# Side chains at the interface of a minibinder and a MarR family regulator

The target is a DNA-binding MarR family transcriptional regulator from Ornithinimicrobium: MSGTGEAGRRAELTACVVGAEEELHRLVVHWLDPVPMPADLTLRQVQVLALVRATPDLTAQDLAGVLDVTTPTVSGILERIVSRGWLERRPDPDDRRRQLLRVTQEGEDVLAALEDPPRRARARLLDGLELDELEDLGRLVGRMLEVARRIGGDAG

The starting design is a 74-residue minibinder: GWLEALFKDIEEALAVAEELLRNGEVDLTPEEREFVAKALEWVASFGGTDGMSDIPDVPNQQELFRRLARQLRQ

Co-folded model of the target and the binder:
């Protein structure tokens, strides 16, 4: 009954795809070797750098909300990151009393070093596919990107 | 992106580490143990968690995570 119609089959396939994506992600994490990082870089600092890079016009108050921590806690974390030169504060052009956050080039280099090993691991996974399988995957991922862009709105 | 998904996995691994420290054992399959051990070794690459875990930011926290990873593999 609930699993035999087109809606039921779509739900089953969606659950399979989502589950497979989660498992593939865990396998890729399993393959990562530790990378050399600055000795004083903390995991929370990496998380903050990634969030600031991903979110234009992010404030410290926004960041505290996203991380579910208090504003004083996030301010302490930010002071350490800024003092190391990985983030900088800039005045908000629309409100000079607000401070916006921006990742510096040194901060970008830290993030790039973290992103290279998983990128290489994913490439290794894809090298395990036959060429026609890789072509099919590329087409389907391309379709998903088109769908995602419509959900987020057209560029023009 | 992938870093956000990785941090979800890291938070899960840290929860396992907390349970291991608190209880001395965890009920995980060998595959789950190896996954967490790799995650903790990755965590040990950093200077600390800076509050991502209830595990205190003690001196030499890196060695603590490496030790827990070895324990999980046994």
């Amino acid at each position: 009954m609930s699993g035999t119609g087109e809606a039921g089959r779509r739900a089953e396939l969606t659950a399979c795809v989502v589950g497979a994506e989660e498992e593939l992600h865990r396998l890729v994490v399993h393959w990562l070797d530790p990378v050399p990082m600055p000795a004083d870089l903390t995991l929370r600092q990496v998380q903050v750098l990634a969030l600031v890079r991903a979110t234009p016009d992010l404030t410290a108050q926004d960041l505290a909300g996203v991380l579910d921590v208090t504003t004083p806690t996030v301010s302490g974390i930010l002071e350490r990151i800024v003092s190391r030169g990985w983030l900088e504060r800039r005045p908000d052009p629309d409100d000079r009393r607000r401070q916006l956050l921006r990742v510096t080039q040194e901060g970008e280099d830290v993030l790039a070093a973290l992103e290279d090993p998983p990128r290489r691991a994913r490439a290794r996974l894809l090298d395990g596919l036959e060429l026609d399988e890789l072509e099919d995957l590329g087409r389907l991922v391309g379709r998903m990107l088109e769908v995602a862009r419509r959900i987020g709105g057209d560029a023009g | 992106g992938w870093l956000e998904a990785l941090f979800k996995d890291i938070e899960e691994a840290l929860a396992v580490a907390e349970e291991l420290l608190r209880n001395g054992e965890v009920d995980l399959t060998p595959e789950e143990r190896e996954f967490v051990a790799k995650a903790l070794e990755w965590v040990a690459s950093f200077g600390g968690t800076d509050g991502m875990s209830d595990i205190p930011d003690v001196p030499n926290q890196q060695e603590l995570f490496r030790r827990l990873a070895r324990q999980l593999r046994q």

The target's site combines helical stretches around H25, L43 and L114 with loop residues between L32 and T42. The binder meets it with two helices and the loop that follows them.

Every structure and outcome here is computed, with nothing measured. Each round makes replacements in the parent, the best design so far, and is judged against it.

## 1. K38M/D50L

Does K38M/D50L send predicted binding up, down, or leave it flat? Down, and by a lot.

In the parent, K38 on the binder's second helix lies against the target's H30, and D50 in the loop against the target's T42 and R44. Both replacements trade a charge for a hydrophobic group beside polar neighbors, plausibly a poor match. The variant cannot be placed reliably, so neither can be singled out. The parent stays.

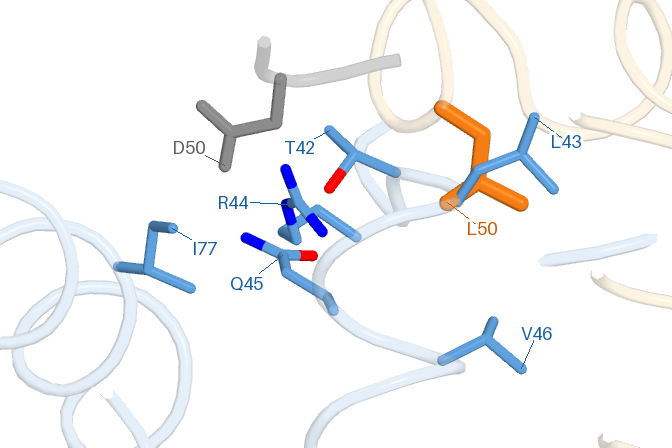
D50L near the target's T42 and R44, with the variant laid onto the parent's pose, the old side chain gray, the new one orange and target residues blue. These views use one predicted model apiece and draw its polar contacts as dashes; some don't hold up in repeat predictions, and the text doesn't count them.

## 2. E4Y/F46R

Does E4Y/F46R give better predicted affinity than the parent has? No, poorer affinity.

The binder's E4 has no lasting contact, whereas its loop residue F46 sits among the target's L41, L43, V46 and L114. Putting a charge in that greasy pocket is the likelier problem, though the variant's position is too uncertain to tell. Neither replacement is kept.

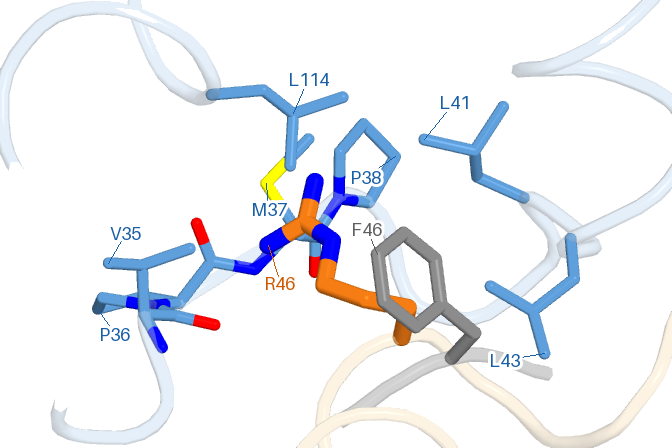
F46R near the target's M37, L41, L43 and L114, with the variant laid onto the parent's pose.

## 3. A5R/E32Q

How does A5R/E32Q alter the modeled interaction? It enhances it.

On the binder's first helix, A5 only grazes the target's H25. Arginine rests against H25 and reaches the target's E21 to form a salt bridge. Binder position 32 stays clear of the interface either way, which suggests arginine is responsible, although it is not tested alone. Both replacements go forward.

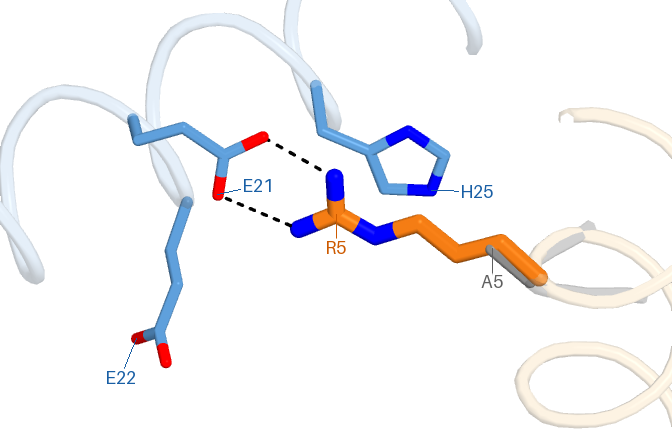
A5R with the target's E21, E22 and H25.

## 4. V43F/G51L

With V43F/G51L, is predicted binding up, down, or flat? Down.

At binder position 43, phenylalanine meets the target's L43 just as valine does, finding no new partner. In the binder's loop, G51 makes a backbone hydrogen bond to the target's R44, while leucine merely brushes that residue. Glycine may permit a backbone shape that leucine resists. The parent stands.

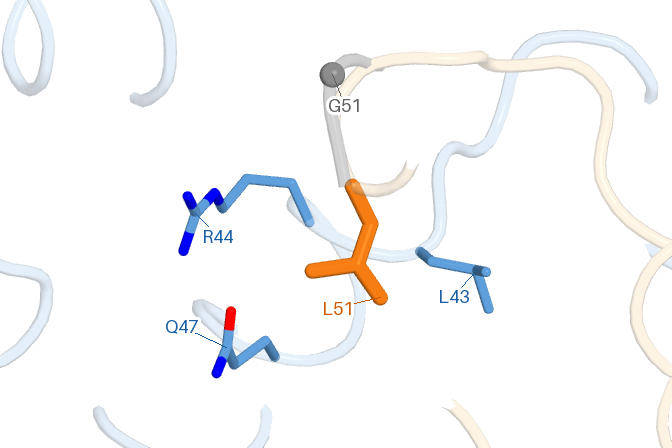
G51L near the target's L43, R44 and Q47, with the parent laid onto the variant's pose.

## 5. L6F

Is L6F expected to improve on the parent's affinity? Yes, affinity is predicted to be better.

L6, on the binder's first helix, has no consistent partner, and phenylalanine only just reaches the target's L43. Elsewhere, the binder's W2 gains a hydrogen bond to the backbone of the target's L114, and its W42 meets the target's D33. With so little direct contact, the ring may help by settling its neighbors. F6 is carried forward.

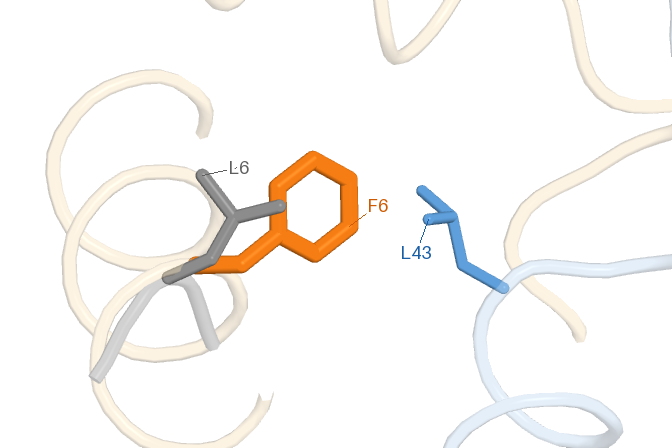
L6F with the target's L43.

## 6. F6H/W42H

What does F6H/W42H do to the computed interaction? It diminishes it.

Histidine at binder position 6 gives up the light touch on the target's L43. On the second helix, W42 spans the target's D33, P34 and L114, whereas histidine reaches L32 and P34. Smaller, more polar rings probably cover this surface less well. Both are dropped.

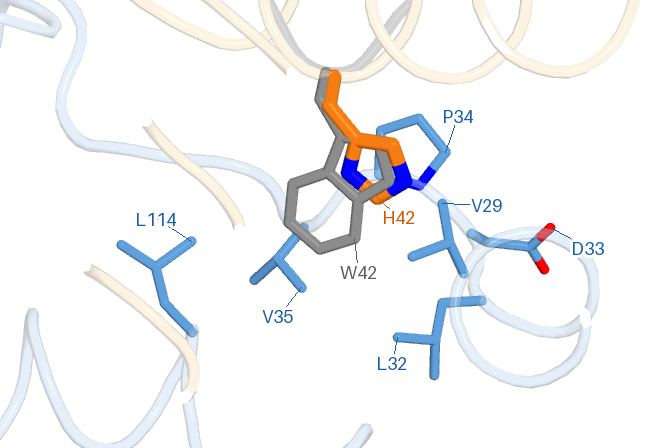
W42H with the target's L32, D33, P34 and L114.

## 7. M52S

Up, down, or flat: where does M52S take predicted binding? Sharply down.

M52, in the binder's loop, lies against the target's L43 and Q47, and serine holds on to neither. The binder's G48 also loses its backbone hydrogen bond with L43, and D50 lets go of the target's T42 and R44. Methionine's long, nonpolar side chain seems to anchor the surrounding loop, and it stays.

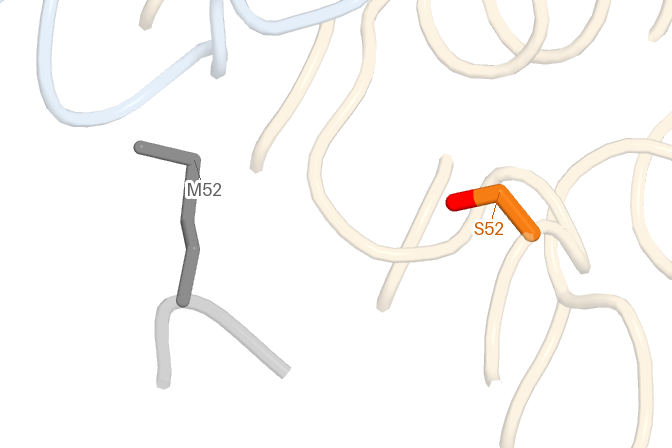
M52S, with the parent laid onto the variant's pose and no target residue close enough to draw.

## 8. W2L/T49W

Does W2L/T49W bring higher predicted affinity? No, much lower.

The binder's W2 touches the target's H25, V28, V29, L32, E115 and P118, and hydrogen-bonds to the L114 backbone. Leucine reaches just E115 and R119, and its side chain cannot donate that bond. In the loop, tryptophan at position 49 firms up threonine's faint contact with the target's L43. Losing W2 probably outweighs this, though the pair is not separated. The parent remains.

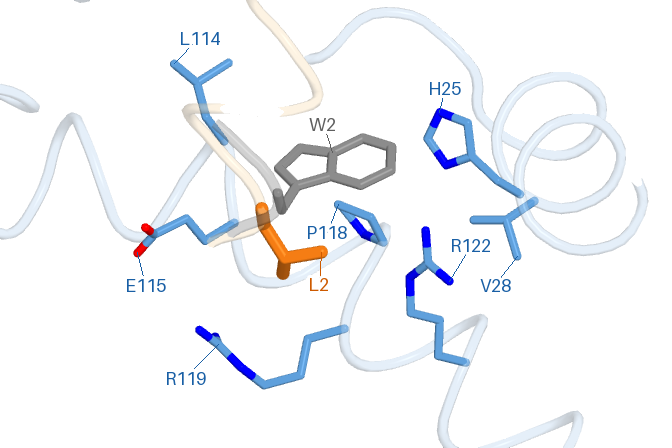
W2L with the target's H25, V28, L114, E115, P118 and R119.

## 9. F7Q/G48N

How does the modeled interaction respond to F7Q/G48N? It is greatly diminished.

F7, on the binder's first helix, covers the target's L43, V46 and Q47. Glutamine keeps Q47 and hydrogen-bonds to the L43 backbone, but gives up the hydrophobic packing. In the binder's loop, asparagine loses G48's backbone bond with L43 and only skims the surface. Either loss could account for the result, and neither replacement survives.

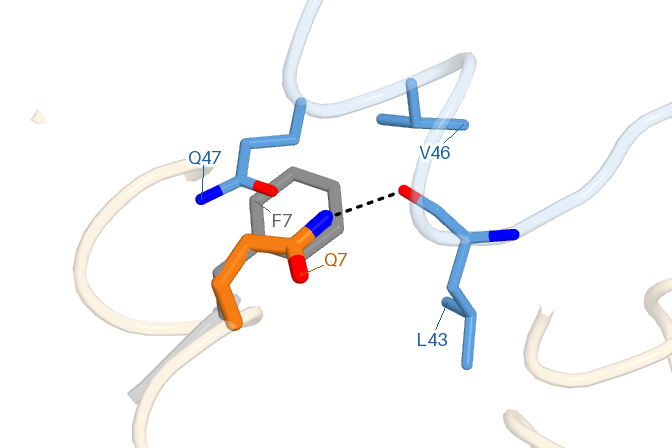
F7Q with the target's L43, V46 and Q47.

## 10. W42K

Does predicted binding rise, fall, or stay flat with W42K? It falls steeply.

The binder's tryptophan bridges the target's D33, P34 and L114, while lysine hardly reaches V29 and forms no salt bridge with D33. The binder's K38 also loses its hydrogen bond to the target's H30 backbone. As the histidine variant hinted, this position appears to need a broad ring. W42 is retained.

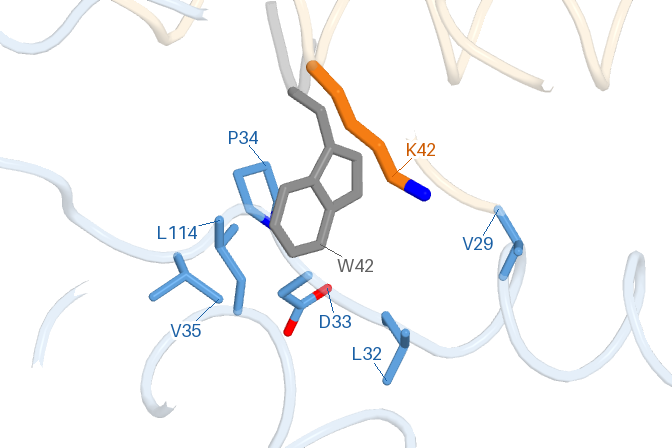
W42K with the target's V29, D33, P34 and L114.

## 11. F46V

Would F46V be expected to bind more tightly than the parent? No, far more weakly.

The binder's F46 contacts the target's M37, L41, L43, V46 and L114. Valine keeps only M37 and L43. Being hydrophobic is apparently not enough, and together with the arginine variant this suggests a pocket that needs both bulk and nonpolar character. Phenylalanine stays.

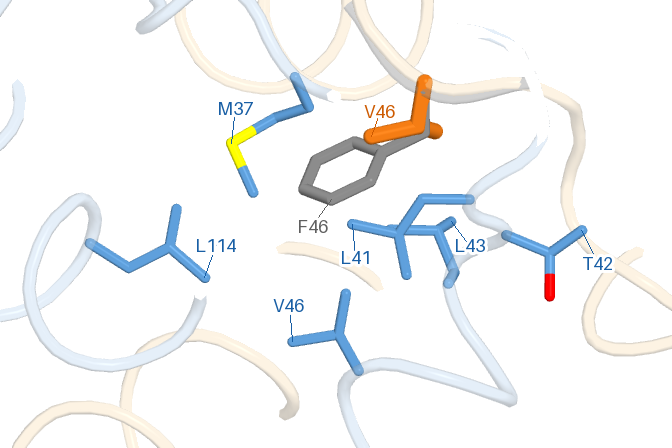
F46V with the target's M37, L41, L43, V46 and L114.

## 12. L3M/I10F

How does L3M/I10F change the predicted interaction? It weakens it.

Both sit on the binder's first helix. Methionine keeps L3's contacts with the target's L114 and E115 and adds A50, while phenylalanine presses on the target's L43, which I10 scarcely meets. However, the binder's W2 loses the target's L32 and E115 and its bond to the L114 backbone. The extra bulk may displace that tryptophan. The parent is unchanged.

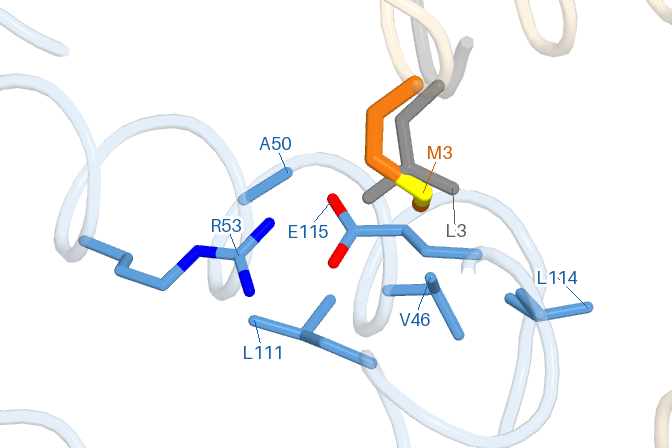
L3M with the target's A50, L114 and E115.

## 13. F6Y/F7W

Is computed binding up, down, or flat after F6Y/F7W? Down.

Tyrosine at binder position 6 turns from the target's L43 to V29, and tryptophan keeps F7's partners L43, V46 and Q47. Meanwhile the binder's W2 loses its hydrogen bond to the target's L114, and its K38 loses a salt bridge with the target's D33. Larger rings may shift the fit enough to break these links. Both phenylalanines remain.

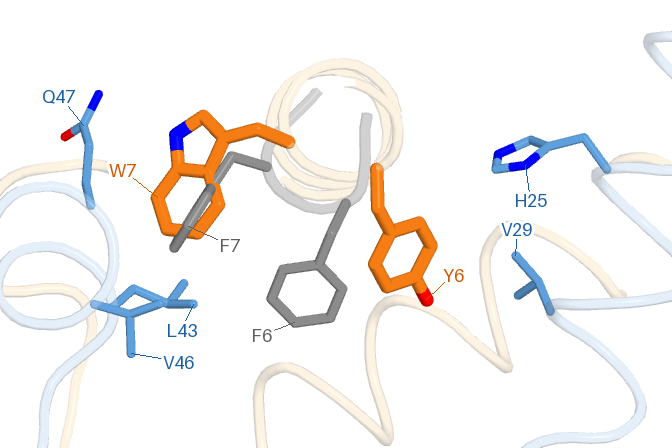
F6Y and F7W with the target's V29, L43, V46 and Q47.

## 14. V58T/Q61N

Does V58T/Q61N give better predicted affinity than the parent? Yes, better affinity.

Binder position 58 lies in a loop and position 61 in the third helix. Neither holds a contact with the target before or after, so the contacts do not explain the gain. Both replacements join the parent.

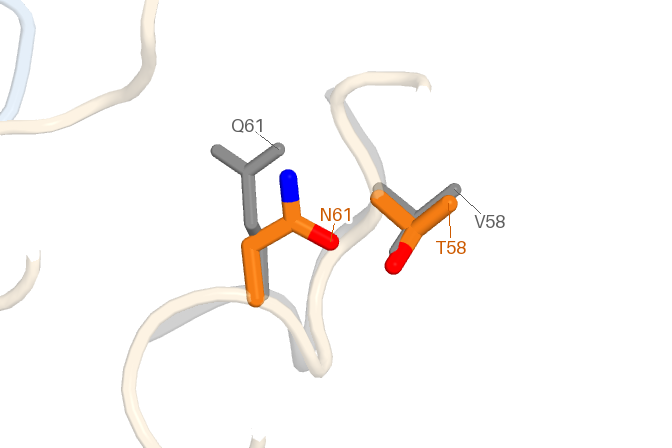
V58T and Q61N, with no target residue close enough to draw.

## 15. R5I/D9E

What effect does R5I/D9E have on the modeled interaction? The interaction is diminished.

Isoleucine keeps binder R5's contact with the target's H25 and removes a positive charge near the target's R122, but sacrifices the salt bridge with E21. Glutamate, one carbon longer than the binder's D9, loses its hydrogen bond to H25. These polar links seem to depend on charge and reach, though their separate worth is unknown. R5 and D9 stay.

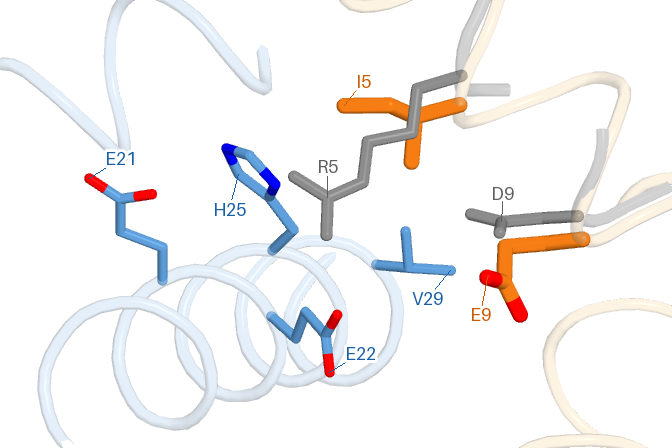
R5I and D9E with the target's E21, E22, H25 and V29.

## 16. F6L/M52I

Does F6L/M52I move predicted binding up, down, or not at all? Down.

Leucine at binder position 6 meets the target's V29 instead of L43, and the binder's W2 loses the hydrogen bond to the target's L114 that arrived with F6. Isoleucine at binder position 52 keeps L43 but exchanges Q47 for R44. Undoing round 5 could explain the decline, although isoleucine may contribute. Neither is adopted.

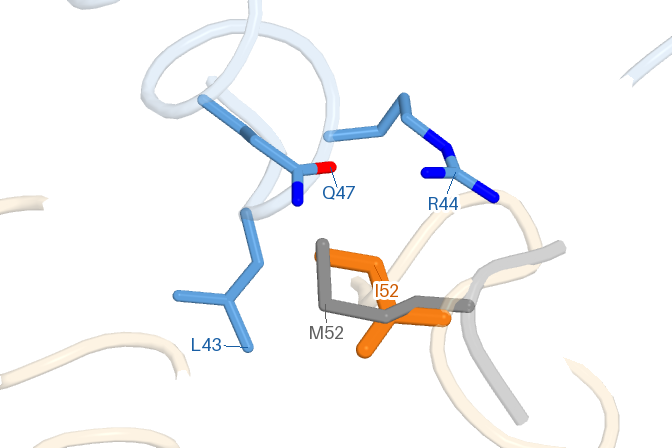
M52I with the target's L43, R44 and Q47.

## What this target wants

The best design comes from round 14 and carries A5R/L6F/E32Q/V58T/Q61N. Its interface is modeled with confidence, and it is predicted to bind far better than the start.

Its sequence is: GWLERFFKDIEEALAVAEELLRNGEVDLTPEQREFVAKALEWVASFGGTDGMSDIPDTPNNQELFRRLARQLRQ

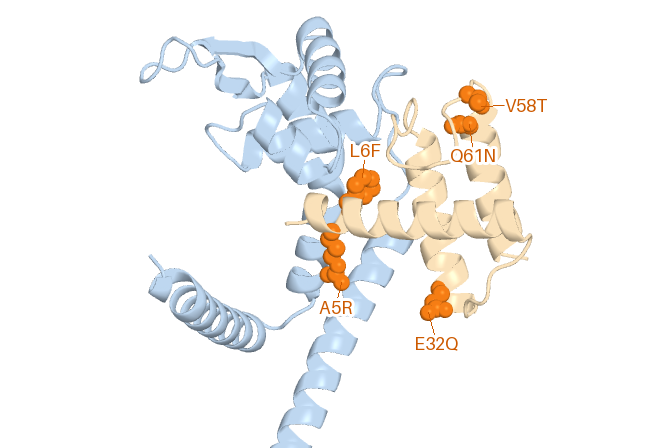
The whole final complex, with the target pale blue, the binder pale orange and side chains that differ from the start as orange spheres.

The predictions favor large nonpolar side chains around the target's L43 and L114. Single replacements give the clearest case for the binder's W42, F46 and M52, and for phenylalanine over leucine at position 6. Paired replacements also point to W2, with its hydrogen-bonding ring, and F7.

At the polar rim, the favored design pairs binder R5 with target E21, D9 with H25, and K38 with H30 and D33. Its loop glycines 47, 48 and 51 make backbone hydrogen bonds to the target's L41, L43 and R44.

The predictions argue against shrinking the hydrophobic anchors, putting charges in their place, or adding side chains at binder positions 48 and 51. Extra bulk at positions 3, 7 and 10 also appears in variants that fare worse, so a new contact is best judged alongside whatever its neighbors lose.